The starting design was a 90-residue minibinder against SsrA-binding protein.

Target sequence: MTKKKAHKPGSATIALNKRARHEYFIEEEFEAGLALQGWEVKSLRAGKANISDSYVLLRDGEAFLFGANITPMAVASTHVVCDPTRTRKLLLNQRELDSLYGRVNREGYTVVALSLYWKNAWCKVKIGVAKGKKQHDKRSDIKEREWQVDKARIMKNAHR

Starting binder sequence: GMSEEERELLLEFLDALYEFYKQNKSFPRRMFRNMLRRAAKGVDNYDSMSEAEKAAFIAKLRRFVRRMKRFLAGPGGSGYDPEDDAALAQ

The binder's first two helices lay against the target's C-terminal helix, with binder L14, Y18, F32 and L36 gathered around target W147. Binder F20, F27 and F71 covered a hydrophobic patch on the target's strands, around L57 and F66. The loop joining the first two helices ran between those strands and target R139, while the binder's tail reached target Q37 and W122.

All structures here were computed, and every binding outcome is a prediction drawn from a modelled interface, not a measurement.

## Candidate 1: K25E, A87Q

All told, the K25E, A87Q variant was predicted to bind more weakly than the starting design, its parent. In the connecting loop, binder K25 had made a backbone hydrogen bond to target R139, which E25 only grazed. Tail position 87 had little contact before or after. The lost bond may have mattered, but neither mutation was tested alone.

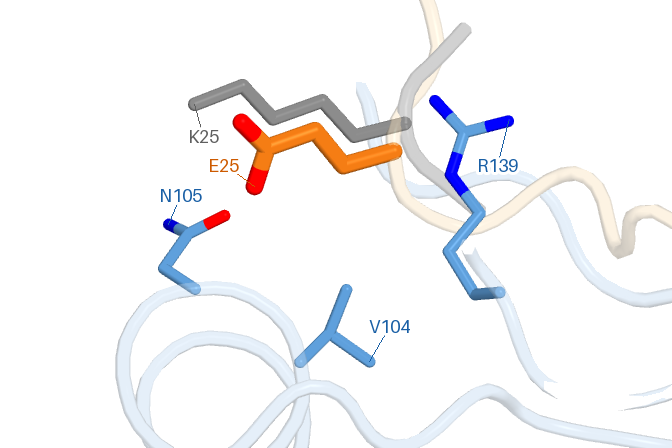
Binder K25E, with the old side chain in gray, the new one in orange, and target V104, N105 and R139 in blue. These views use one predicted model apiece and draw its polar contacts as dashes; a bond that most other predictions lack is treated as absent in the text.

## Candidate 2: N24W, D85R

The modelled interaction of the N24W, D85R variant lost strength against the parent. Binder W24 kept the loop's backbone bond to target R139 and added packing on R59. In the binder's tail, R85 found no lasting partner and Q90 left target W122. These contacts did not clearly explain the decline.

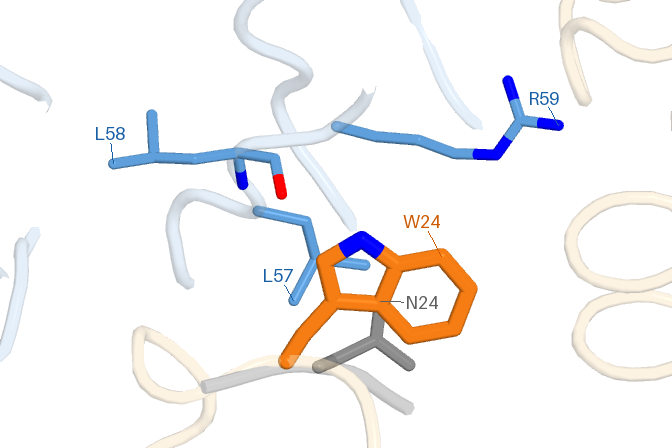
Binder N24W beside target L57, L58 and R59.

## Candidate 3: L11A, D47S

For L11A with D47S, the prediction was essentially no change from the parent, which was retained. In the first helix, alanine gave up leucine's contact with target K151 but still reached M155. Binder D47 had only skimmed target R160, and serine made no stable contact. Both original side chains appeared dispensable.

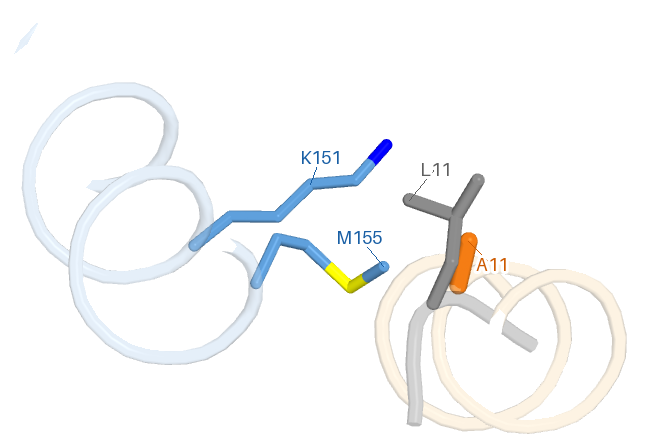
Binder L11A with target K151 and M155.

## Candidate 4: L88Q, Q90N

After L88Q and Q90N, the modelled interface was plausibly as stable as before, and neither mutation was kept. Binder position 88 moved its packing from target V41 to Q37, and position 90 let go of target W122. The tip of the tail therefore seemed to contribute little.

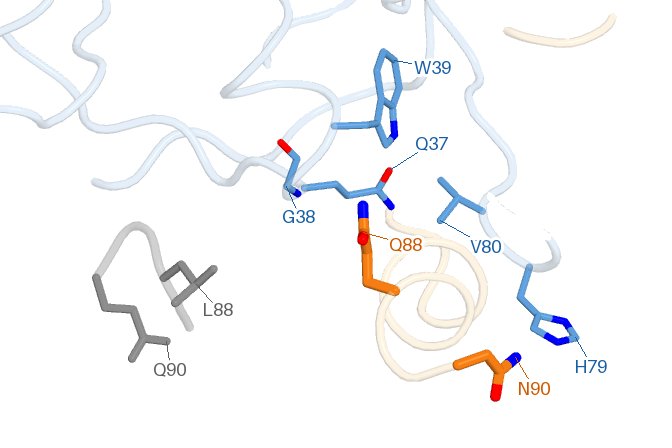
Binder L88Q and Q90N near target Q37, G38 and W39, with the old binder superposed on the new pose.

## Candidate 5: Q23W, Q90F

Overall, the Q23W, Q90F variant was expected to bind more weakly than the parent. Binder Q23, ending the first helix, had brushed target R59, and binder Q90 had rested on target W122. Neither aromatic replacement settled against the target. Binder F20 also lost target F66, and binder N24 lost its backbone bond to target R139, suggesting that the bulky tryptophan disturbed its neighbours.

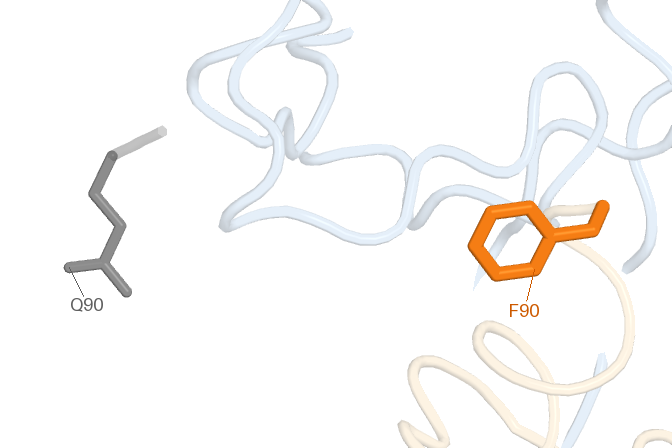
Binder Q90F, with the old binder superposed on the new pose and no target residue near enough to draw.

## Candidate 6: L36Y, Y46W

With L36Y and Y46W, the predicted interaction lost strength against the parent. In the second helix, binder Y36 kept target W147 but exchanged packing on I154 for a hydrogen bond to D150. Binder position 46 remained without a steady partner. Binder Y18 came away from target I142, and binder M2 lost its backbone bond to target A158. The larger, more polar tyrosine may have unsettled the fit between the helices.

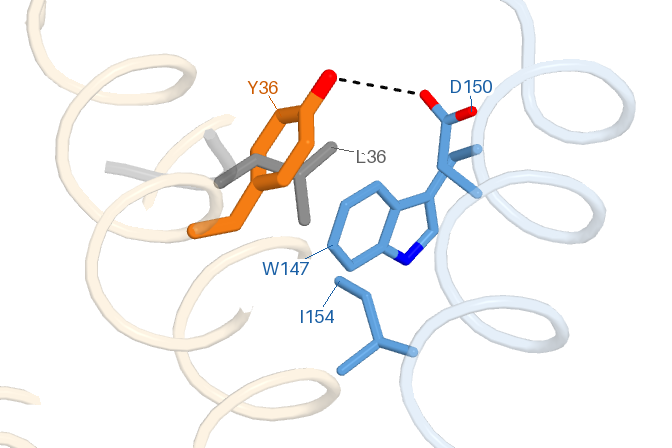
Binder L36Y among target W147, D150 and I154.

## Candidate 7: P28S

P28S was a predicted improvement on the parent and was carried forward. Binder P28 had packed against target T110, whereas serine only lightly touched T110 and Y24. Elsewhere, binder M35 reached target Y55, binder R29 bonded to the backbone of target S140, and binder Y21 traded its hydrogen bonds with target R139 for bonding to D141. Binder Y18 lost its packing on target I142. Removing proline's backbone constraint plausibly let the loop and second helix settle more favorably.

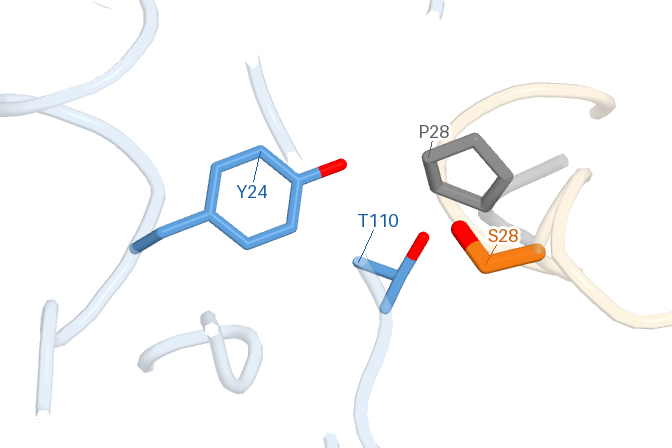
Binder P28S next to target Y24 and T110.

## Candidate 8: K25P, M31Q

The computed interface after K25P and M31Q was plausibly more stable, and both mutations joined the parent. Binder Q31 kept methionine's packing on target Y55 but not T110, while binder position 25 shifted its faint contact from target N105 to V104. Binder S26 now packed on target V104, and binder S28 on target T110, although binder R29 lost some contacts. Proline may have steadied a useful loop shape, but its effect could not be separated from glutamine's.

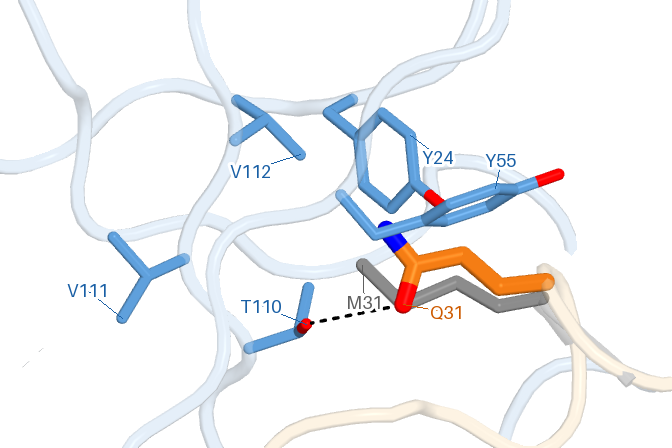
Binder M31Q with target Y24, Y55 and T110 to V112.

## Candidate 9: L14A, S26T, G79K

Taken together, L14A, S26T and G79K gave far weaker predicted binding than the parent. Binder L14 had spanned target W147, K151, I154 and M155, and alanine fell short of I154 and M155. Binder T26 kept serine's hydrogen bond to the backbone of target V56 but lost that to L58. Binder K79 found no partner, and the binder's N-terminus lost backbone bonds to target A158 and R160. Poorer hydrophobic filling was a likely contributor, though not an isolated one.

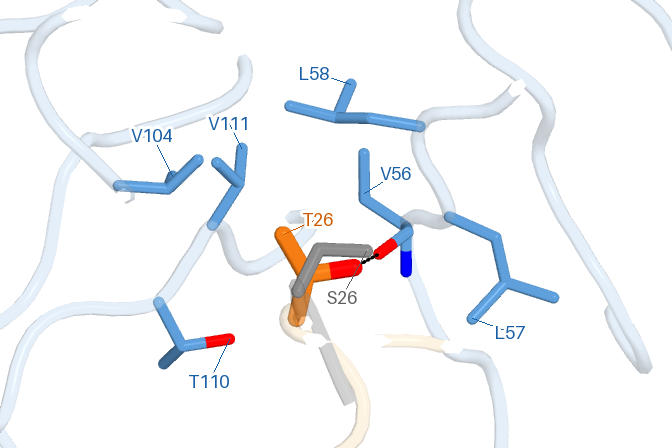
Binder S26T amid target V56, L58, V104 and T110.

## Candidate 10: L11A, F27L, N34R

The modelled interaction of the L11A, F27L, N34R variant gained strength over the parent, and all three mutations were carried forward. Binder L27 kept phenylalanine's contact with target Y55, adding packing on L57 and a backbone hydrogen bond to R139. Binder R34 turned a marginal contact with target E23 into a salt bridge, despite lying against the like-charged target R19. Binder A11 again touched only target M155. Since L11A had appeared neutral earlier, the gain probably came from F27L, N34R or both.

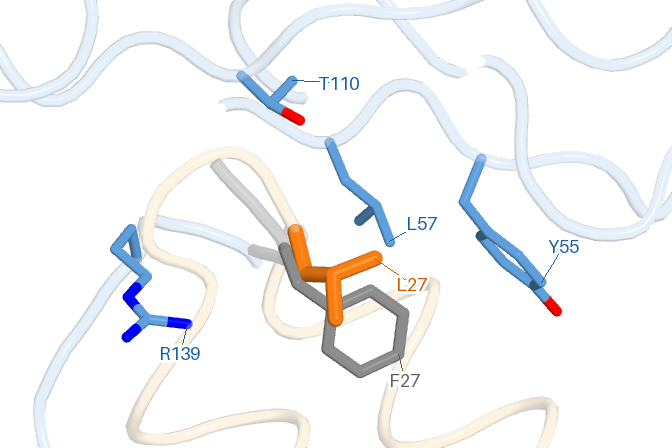
Binder F27L with target Y55, L57, T110 and R139.

## Candidate 11: R30I

R30I registered no real change in predicted binding and was not adopted. In the second helix, arginine had formed salt bridges with target E23 and D137 while sitting near the positive K134. Isoleucine still packed against both acidic residues and added target Y24. Extra packing and relief from repulsion may have offset the lost bridges, as may a new bridge from binder D84 to target R86.

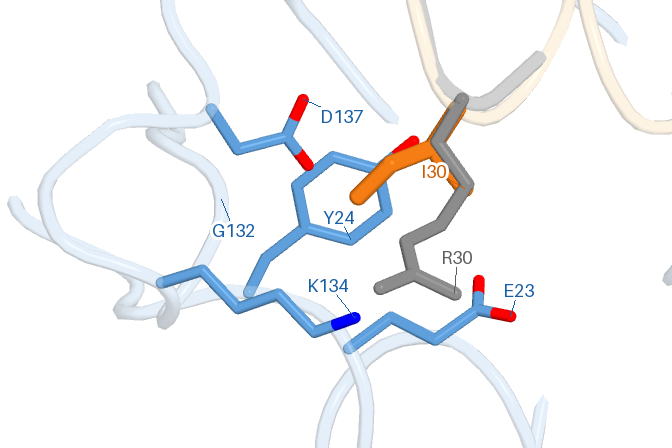
Binder R30I facing target E23, Y24, K134 and D137.

## Candidate 12: D15S, S26P

After D15S and S26P, the interface was predicted to be far less stable than the parent's. Binder S15 replaced the first helix's salt bridge to target K151 with a hydrogen bond. Binder P26, with neither a hydroxyl nor a backbone NH to donate, lost the bond to the backbone of target V56. The loop also lost its packing on target V104 and Y24. Either mutation could have driven the drop.

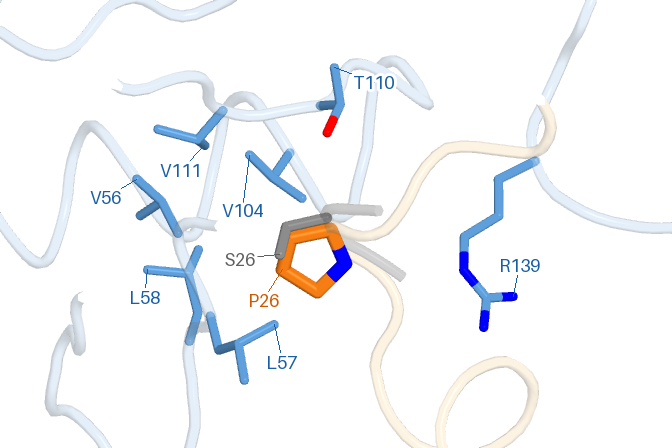
Binder S26P near target V56, L58, V104 and T110.

## Candidate 13: R30I, R67Q

On balance, the R30I, R67Q variant was predicted to bind about as well as the parent, which stayed in place. Binder I30 again exchanged salt bridges for packing on target Y24. In the third helix, Q67 preserved arginine's contact with target F66 and its hydrogen bonding to T85, so a positive charge seemed unnecessary there.

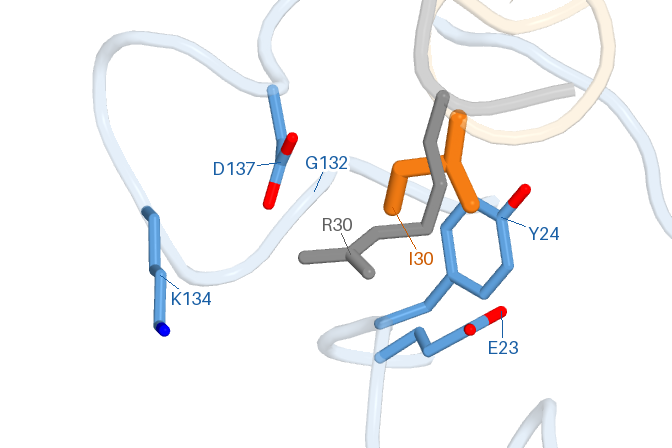
Binder R30I alongside target E23, Y24, K134 and D137.

## Candidate 14: R30K, V43L

The computed interaction of the R30K, V43L variant weakened relative to the parent. Binder K30 kept the salt bridge to target D137 but not to E23. Binder V43 had packed on target N157 and A158, whereas leucine hardly engaged that helix. Binder A40 also left target I154, and binder M2 lost its backbone bond to target A158. Because position 30 had tolerated isoleucine, V43L was the likelier cause.

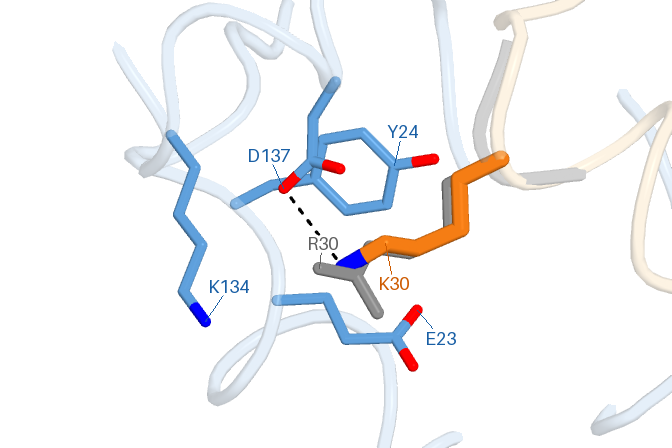
Binder R30K with target E23, Y24, K134 and D137.

## Candidate 15: L14V, Y18F

L14V with Y18F was a predicted regression from the parent. Like alanine before it, binder V14 failed to reach target I154 and M155. Binder F18 kept the ring's packing on target I142, E144 and W147, but without the hydroxyl it lost the hydrogen bonds to I142 and E144. Both losses were plausible causes.

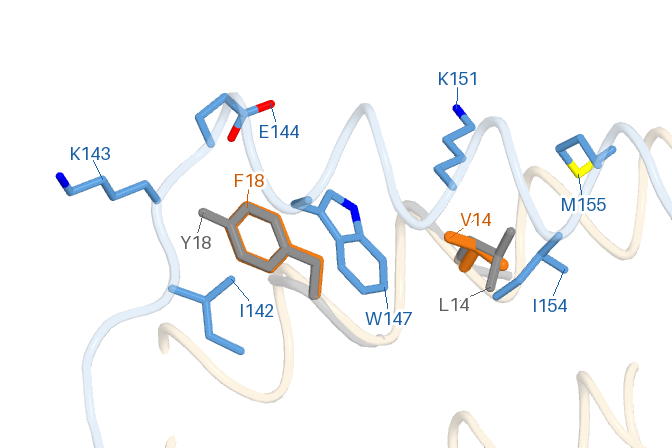
Binder L14V and Y18F against target I142, E144, W147, K151, I154 and M155.

## The resulting design

The best design was candidate 10, carrying L11A, K25P, F27L, P28S, M31Q and N34R. Its predicted binding was far better than the starting design's, and its interface was modelled with confidence.

Final binder sequence: GMSEEERELLAEFLDALYEFYKQNPSLSRRQFRRMLRRAAKGVDNYDSMSEAEKAAFIAKLRRFVRRMKRFLAGPGGSGYDPEDDAALAQ

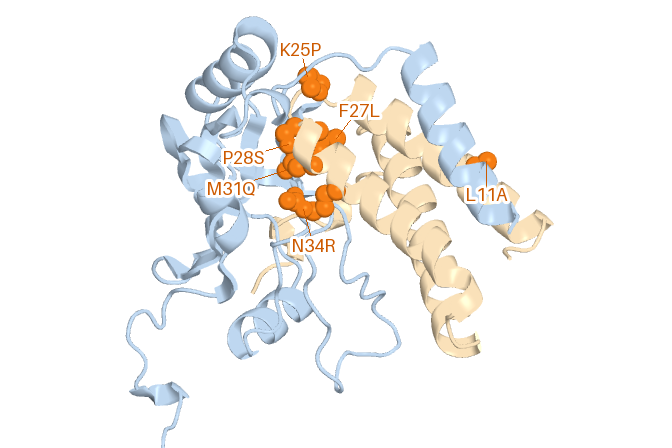
The whole final complex, with the target in pale blue, the binder in pale orange and side chains that differ from the start as orange spheres.

Along the target's C-terminal helix, the predictions favored closely fitted hydrophobic residues: binder L14 and L36 against target W147 and I154, and a compact valine at binder position 43. Polar anchors accompanied them, with binder Y18 bonding to target I142 and E144, and binder D15 pairing with target K151. On the strands, binder F20 and F71 covered target L57 and F66, though neither was varied.

Every predicted gain included a mutation in the connecting loop. The favored binder combination was proline at 25, a small hydrogen-bond donor at 26, leucine at 27 and serine at 28, followed by glutamine at 31 and an arginine at 34 facing target E23. Binder positions 11, 30 and 67 and the tip of the tail appeared more forgiving.

The changes to avoid were all seen in combinations, so individual blame remained an inference. The predictions disfavored binders that shortened L14, removed the charge at 15 or the hydroxyl at 18, replaced S26, enlarged L36 or V43, or placed tryptophan at 23 or 24.